Q: The target is a Vibrio immunity protein 43 domain-containing protein.

Target sequence: MSKFSDYYVVYQRVGEHAMVLVGHENDVPRDLTGNDFQEDTNRWFYFENGFRDEDVSQGIHHQLCNLHMSGRNMMVKRELYLALRHIEIAGAQWLRAVIINDDDTYHDDYHYLNFFRNPVDRDYAYYDFVDFEQSEYEKDVFADYLPPLYTFEKIVLSPEKLAAVPLEKRLIWDDLQFTDRLVVHKSVKEIMEKYQPLDCRFTRIEEHKENMGTRAEYDADGNLI

Starting minibinder: MKYEDRESRARVSSIASSFSSYLRSYISIDEERKNAEAIADYLKKRYGLSDDERELAYEFFAR

Co-folded model of the target and the binder:
């Protein structure tokens, strides 16, 4: 019998509501989407629709949502930010964010959770919760100087590794061994769900597949879900 | 369909962003650009991308 943990992967599906956000080229370079530590957190960081030209040309009009996912990073509207801002999140920082909507209006009531990738500033001992002996995965190497990548068919978390970290320090985390997905405790999922996270999905981490959210999904009647 | 091209771009965008996050701890954005062909070829093989999707991945890293 599989045992489910209290953990969920959060990702944004292809959907009709939320835009896929990227950093605005002139003010926030592409690499802000979760890579560099930002020393000046009092400045504003600008984001825009990564598919703006395509969406506008096709007459697709997205709405601004309370939650947008960009890999492991999230963009949250102020009220959700206030609900989450006290949670300890290792290796991440909250930034002030502005979304430049496709109609060129500026929306400054957002905050962006930036997971920076400086290995010396992160306590990976707290985020190595995977039971590799019980998990099903393939290991792959893009280049010799880079750490291996894992493609999981089944993620199993180790109860022993989880128990070694106080719950308040593992409510929201990412793991370099996952390619880019945010993990949240069920208590955080319940908070997020109060804010109508339209195109975002919560999948039990044990049921998560690498390709979830990367293609449009349709129900049996052919409706985009 | 209005989502057909978007589905390919959304898939590629998610994959590319994930891979860029992995790379950025170890190589610069200039190095990503220089390696855009190799990265696109790797992603095509790893994720079974079409030729069109591979080109979208290339453009992601080359910009």
């Amino acid at each position: 019998m599989s045992k489910f943990s209290d953990y969920y992967v959060v990702y944004q599906r292809v959907g009709e509501h939320a835009m896929v956000l990227v950093g605005h080229e002139n003010d926030v370079p592409r690499d802000l989407t979760g890579n560099d530590f930002q020393e000046d957190t009092n400045r504003w960081f600008y984001f825009e629709n990564g598919f703006r030209d395509e969406d506008v040309s096709q007459g697709i009009h997205h709405q601004l949502c309370n939650l947008h996912m960009s890999g492991r990073n999230m963009m949250v509207k102020r009220e959700l930010y206030l609900a989450l801002r006290h949670i300890e999140i290792a290796g991440a920082q909250w930034l002030r964010a502005v979304i430049i909507n496709d109609d060129d209006t500026y929306h400054d009531d957002y905050h962006y959770l930036n997971f920076f990738r400086n290995p010396v500033d992160r306590d990976y001992a707290y985020y190595d919760f995977v039971d590799f002996e019980q998990s099903e995965y393939e290991k792959d190497v893009f280049a010799d100087y880079l750490p291996p990548l894992y493609t999981f068919e089944k993620i199993v978390l180790s109860p022993e590794k989880l128990a070694a970290v106080p719950l308040e320090k593992r409510l929201i985390w990412d793991d370099l061994q996952f390619t880019d997905r945010l993990v949240v405790h069920k208590s955080v999922k319940e908070i997020m769900e109060k804010y109508q996270p339209l195109d975002c999905r919560f999948t039990r981490i044990e049921e998560h597949k690498e390709n979830m959210g990367t293609r449009a999904e349709y129900d049996a009647d052919g409706n985009l879900i | 369909m209005k989502y057909e091209d978007r589905e390919s771009r959304a898939r590629v965008s998610s994959i590319a962003s994930s891979f860029s996050s992995y790379l950025r701890s170890y190589i610069s954005i200039d190095e990503e650009r220089k390696n855009a062909e190799a990265i696109a070829d790797y992603l095509k093989k790893r994720y079974g991308l079409s030729d069109d999707e591979r080109e979208l991945a290339y453009e992601f890293f080359a910009r």

All structures and binding outcomes here come from computation rather than experiment. What does R9K/S13H do?

A: It is predicted to boost binding and becomes the best design so far. In the binder's first helix, Lys9 keeps arginine's contact with target Phe51 and its salt bridge to Glu54. Ser13 had no steady partner, whereas His13 rests against target Val20, Val22 and Phe51. Covering this hydrophobic patch plausibly helps, though the edits are not tested separately.

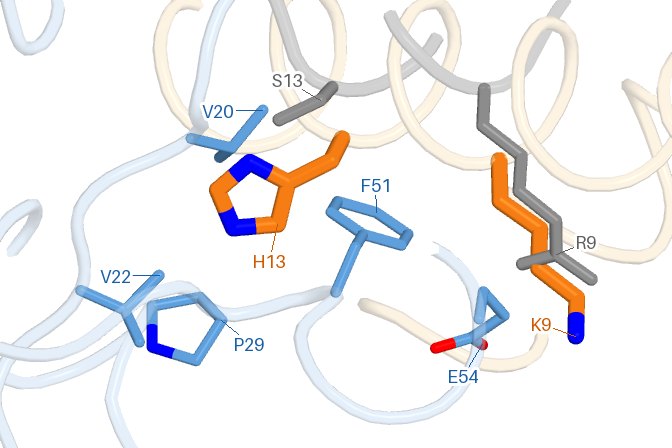
R9K/S13H near target Val20, Val22, Phe51 and Glu54, with old side chains gray, new ones orange and target residues blue. Only one of the repeated predictions is pictured each time, with dashes for its possible hydrogen bonds; the text goes by what most predictions agree on, which may be fewer bonds.

Q: How does S21E/R24Q fare?

A: This mutant is predicted to bind more weakly. Binder Glu21 turns serine's hydrogen bond with target Arg72 into a salt bridge, but Gln24 loses arginine's contacts with target Gly34 and the Arg30 backbone. The loss may outweigh the new charge pair.

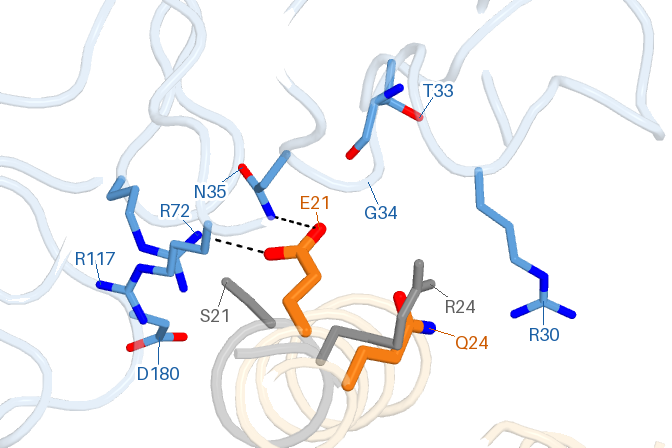
S21E/R24Q near target Arg30, Gly34, Asn35 and Arg72.

Q: And Y47R/E53D?

A: The pair is predicted to impair binding. Tyr47, in the binder's second helix, lies against target Glu210 and hydrogen-bonds to it. Arginine bonds to target Asn211 instead, and binder Arg46 loses its salt bridge to Glu210. That disruption seems the likelier cause, since binder Glu53, in the third helix, only grazed the target.

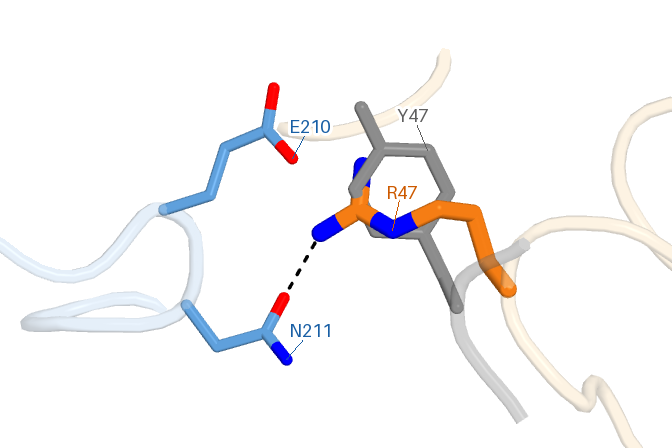
Y47R beside target Glu210 and Asn211.

Q: What about Y3R/I39A?

A: Binding is predicted to improve, so both edits carry forward. Binder Tyr3 hardly reached target Gln58, while Arg3 lies against target Tyr218, an aromatic partner that suits arginine. The small Ala39 largely withdraws from target Phe142, but binder Ala38 picks up contact there. Either edit could be responsible.

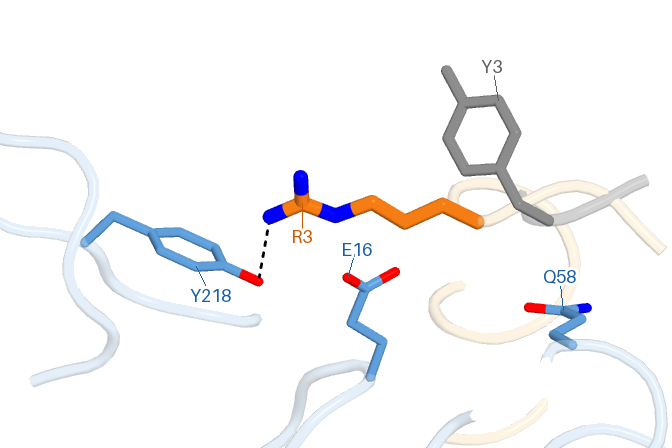
Y3R with target Glu16, Gln58 and Tyr218.

Q: What happens with E7D/A10I?

A: The mutant is predicted to bind more tightly and becomes the best design so far. The shorter Asp7 replaces glutamate's glancing contacts with packing and a hydrogen bond to target Tyr218. Binder Ile10 keeps alanine's contact with target Phe51 and also reaches Val14, probably filling that hydrophobic patch more fully.

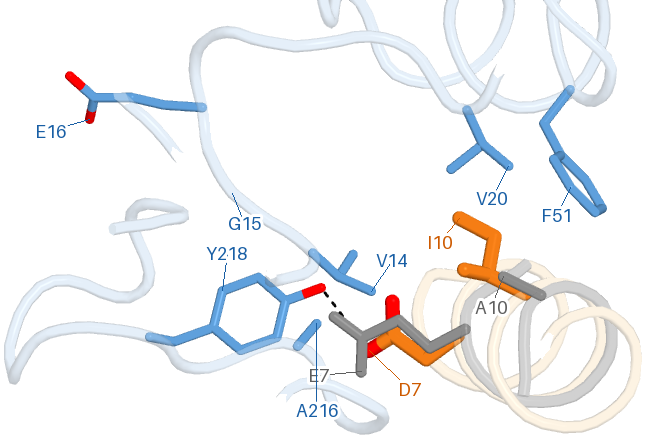
E7D/A10I near target Val14, Phe51 and Tyr218.

Q: How does E32F/Y42W compare?

A: Predicted binding is about the same, and neither edit is kept. Binder Phe32 gives up glutamate's salt bridge to target Arg30. Trp42 loses tyrosine's hydrogen bond to target Asp140 but gains packing and a backbone hydrogen bond at target Val141. Gains and losses may cancel.

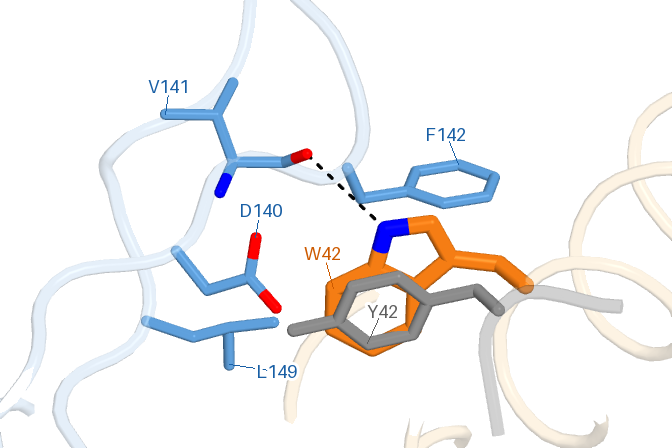
Y42W with target Asp140, Val141, Phe142 and Leu149.

Q: And Y26D/I27V/A39Y?

A: Together they are predicted to diminish binding. Binder Asp26 loses tyrosine's packing against target Leu146 and Pro147, a nonpolar surface ill suited to a carboxylate, and Val27 finds no steady partner. Tyr39 reaches target Phe142 and Leu146, but the binder shifts, and its Phe19 and Tyr22 lose contacts. The missing ring, the added bulk or both could be at fault.

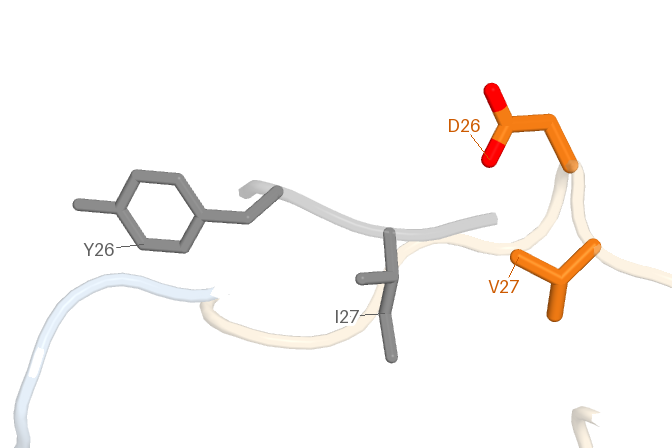
Y26D/I27V, with the old binder laid onto the new pose and no target residue close enough to draw.

Q: What does M1L/S20D do?

A: It leaves predicted binding essentially unchanged and is set aside. Binder Leu1 reproduces methionine's contacts with target Glu54 and Gln58. Asp20 adds a salt bridge to target Arg30, while binder Ser21 loses its hydrogen bond to target Asp180, perhaps an even trade.

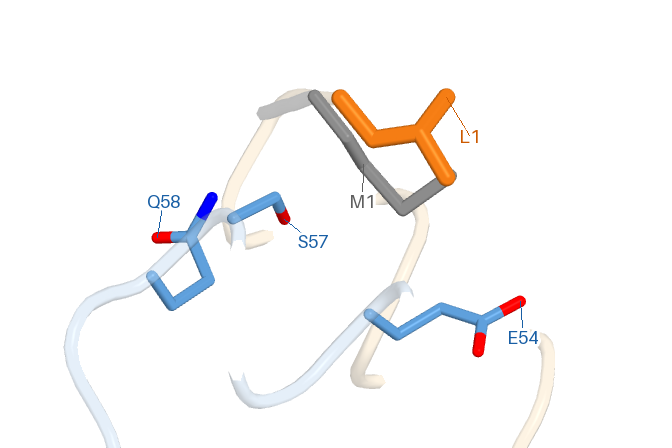
M1L beside target Glu54, Ser57 and Gln58.

Q: What about R6E/F19Y?

A: This mutant is predicted to bind far more weakly. Binder Arg6 lay along target Glu54, Gln58 and Ile60 and formed a salt bridge with Asp55. Glutamate puts a negative charge beside that aspartate, and binder Arg3 and Asp7 lose contacts with target Tyr218. Repulsion is the likely cause, as Tyr19 keeps phenylalanine's contact with target Phe142 and adds Leu149.

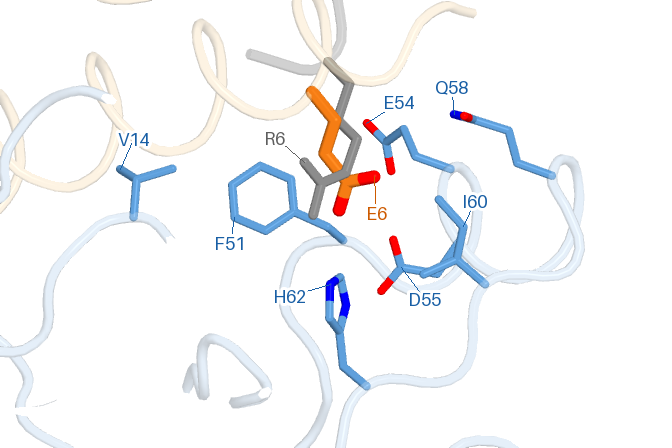
R6E among target Glu54, Asp55, Gln58 and Ile60.

Q: How does S20A/I27K fare?

A: It is predicted to impair binding. Both binder positions make little contact before or after, so their own interactions do not explain this. The effect may be indirect: binder Ser21, Arg46 and Tyr47 lose hydrogen bonds to target Asp180, Thr151 and Glu210, respectively.

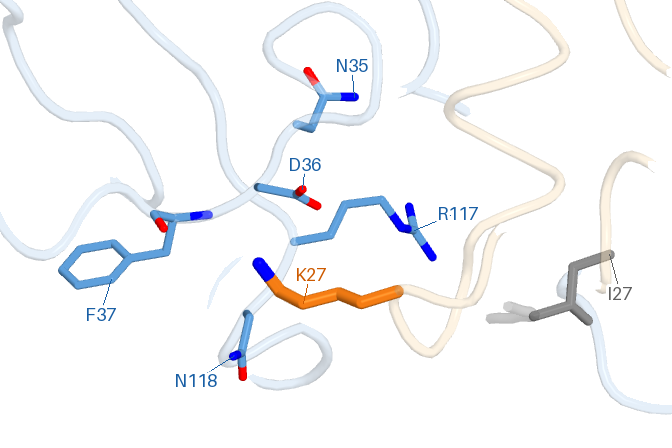
I27K near target Asn35, Asp36 and Arg117, with the old binder laid onto the new pose.

Q: And L23M/R63K?

A: No real change in binding is predicted, so the best design so far stands. Binder Met23 only brushes target Phe142, where leucine sat snugly. At the binder's tail, the Lys63 backbone gains a hydrogen bond to target Arg30, which may compensate.

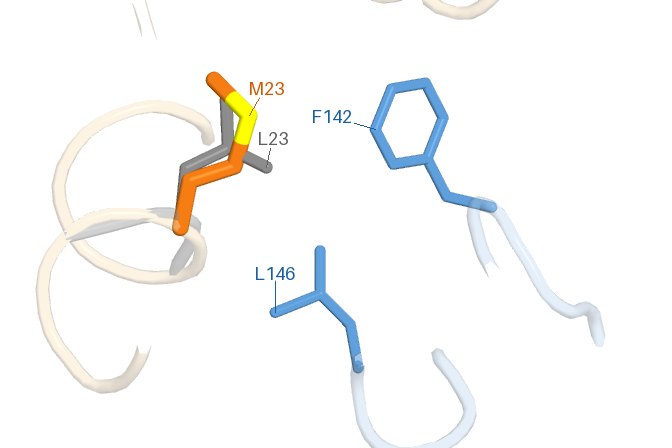
L23M beside target Phe142 and Leu146.

Q: What happens with R6M/R11E?

A: These edits are predicted to diminish binding. Binder Glu11 replaces a like-charge pairing with a salt bridge to target Arg215, which looks favorable. Met6, however, touches target Phe51 and Glu54 without pairing with Asp55. This again suggests that arginine's charge matters at position 6.

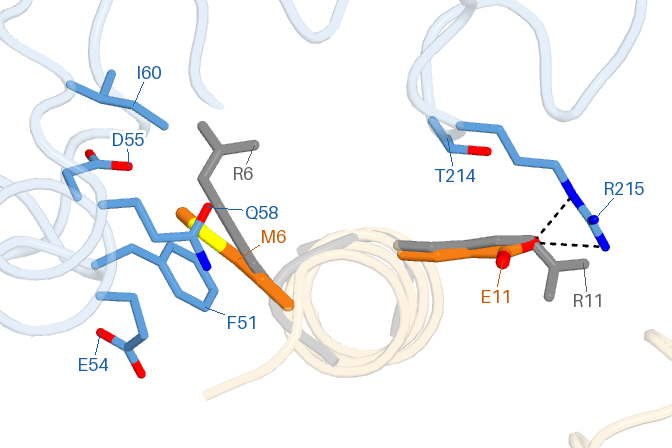
R6M/R11E near target Phe51, Glu54, Asp55 and Arg215.

Q: How does K2T/N35L/Y42F compare?

A: It is predicted to improve binding, and all three edits carry forward. Binder Leu35 settles against target Phe142, which asparagine only skimmed. Phe42 sheds tyrosine's hydrogen bond to target Asp140 but keeps its packing and adds Val141. Thr2, like lysine, scarcely meets target Gln58, so the second helix's added hydrophobic contact is the likelier explanation.

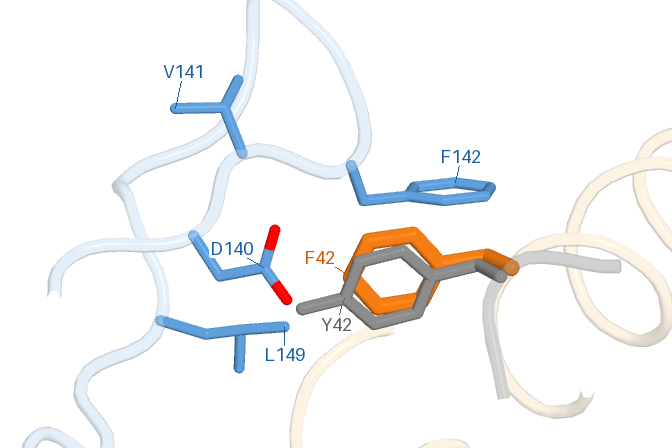
Y42F with target Asp140, Val141, Phe142 and Leu149.

Q: What about M1S/I10V/Y22A?

A: Weaker binding is predicted. Binder Ala22 loses tyrosine's packing against target Leu146 and Leu149 and its hydrogen bond to the Pro147 backbone. Ser1 drops methionine's contacts, while Val10 still touches target Val14 and Phe51. Losing the tyrosine probably costs most, though no mutant isolates it.

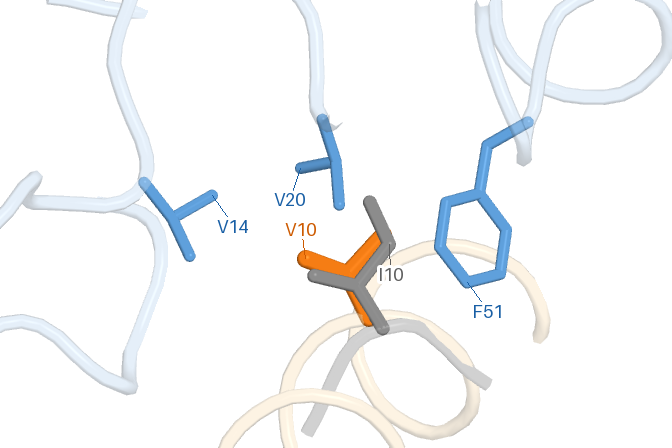
I10V beside target Val14, Val20 and Phe51.

Q: And R3K/D7E?

A: The mutant is predicted to bind about as well and is not adopted. Binder Lys3 stays against target Tyr218 but lacks arginine's hydrogen bond to the Gly222 backbone. Glu7 keeps the hydrogen bond to target Tyr218 and also touches Ala216. These charge-preserving swaps seem tolerated together.

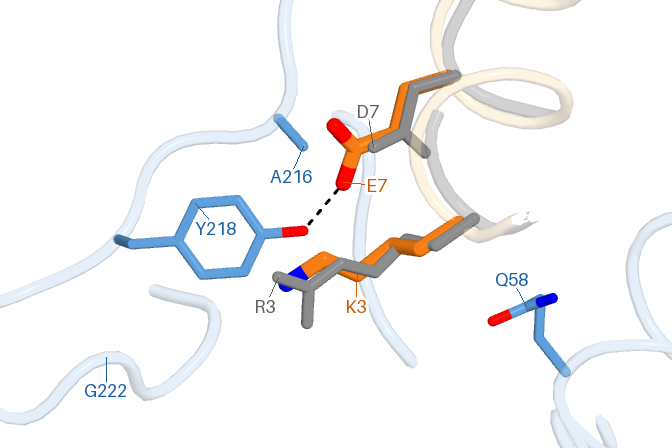
R3K/D7E near target Ala216, Tyr218 and Gly222.

Q: What does D7T/Y47R do?

A: It is predicted to impair binding severely. Binder Asp7 and Tyr47 hydrogen-bonded to target Tyr218 and Glu210, respectively. The mutant cannot be placed reliably on the target, so its contacts are unknown, but disturbing both sites at once may be the cause.

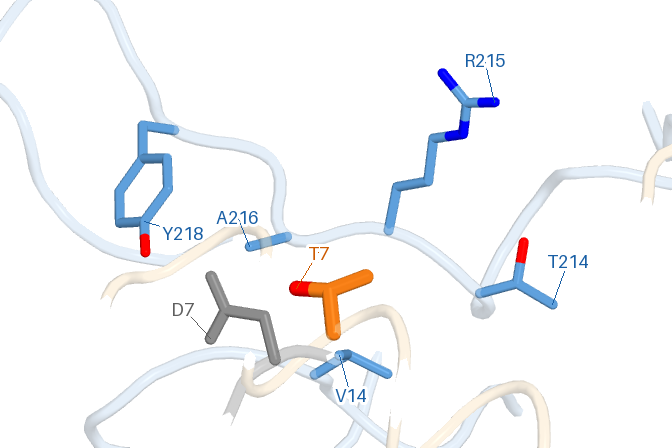
D7T with target Val14, Ala216 and Tyr218.

Q: How does R11L/S25Q fare?

A: Predicted binding holds level, and neither edit is kept. Binder Leu11 removes a positive charge beside target Arg215 and lies against it and Thr214. Gln25 stays on target Arg117 but loses serine's hydrogen bond to target Asn35, possibly offsetting that relief.

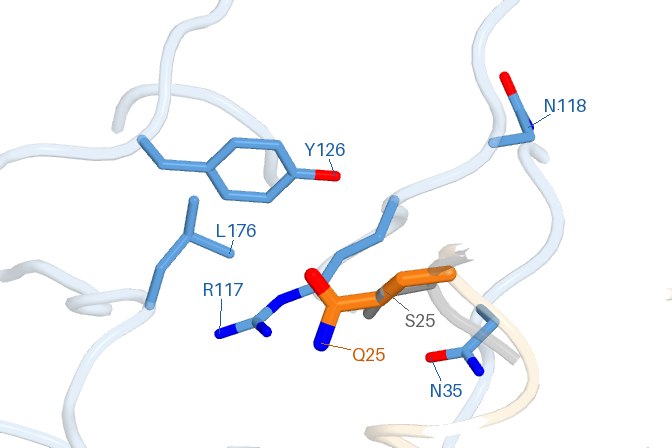
S25Q near target Asn35 and Arg117.

Q: Which design is best overall?

A: The one carrying K2T/Y3R/E7D/R9K/A10I/S13H/N35L/I39A/Y42F. It is predicted to bind far more tightly than the starting design, with a confidently modelled interface.

Final sequence: MTREDRDSKIRVHSIASSFSSYLRSYISIDEERKLAEAAADFLKKRYGLSDDERELAYEFFAR

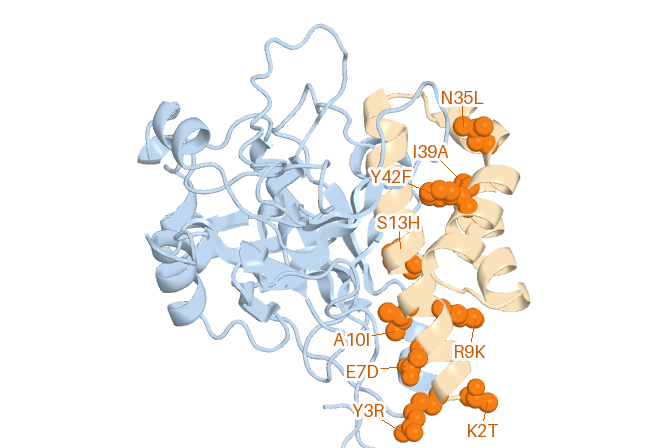
The whole final complex, with the target pale blue, the binder pale orange and side chains that differ from the start as orange spheres.

Q: What does this target want from a binder?

A: The predictions favor covering two hydrophobic patches. Binder Ile10 and His13 cover the one around target Phe51. Aromatic or nonpolar side chains at binder positions 19, 22, 23, 26, 35 and 42 cover target Phe142, Leu146, Pro147 and Leu149, with a small residue at binder position 39.

Around these patches, they favor binder Arg6 for target Asp55, a positive residue at 9 for target Glu54, and a basic residue at 3 with an acidic one at 7 for target Tyr218. Binder Arg46 and Tyr47 engage target Glu210.

Although the edits all come in groups, the predictions argue against replacing binder Arg6, especially with an acid, stripping the rings from Tyr22 or Tyr26, shortening Arg24, or putting arginine at 47. A new salt bridge is no guarantee of tighter predicted binding when established contacts are lost.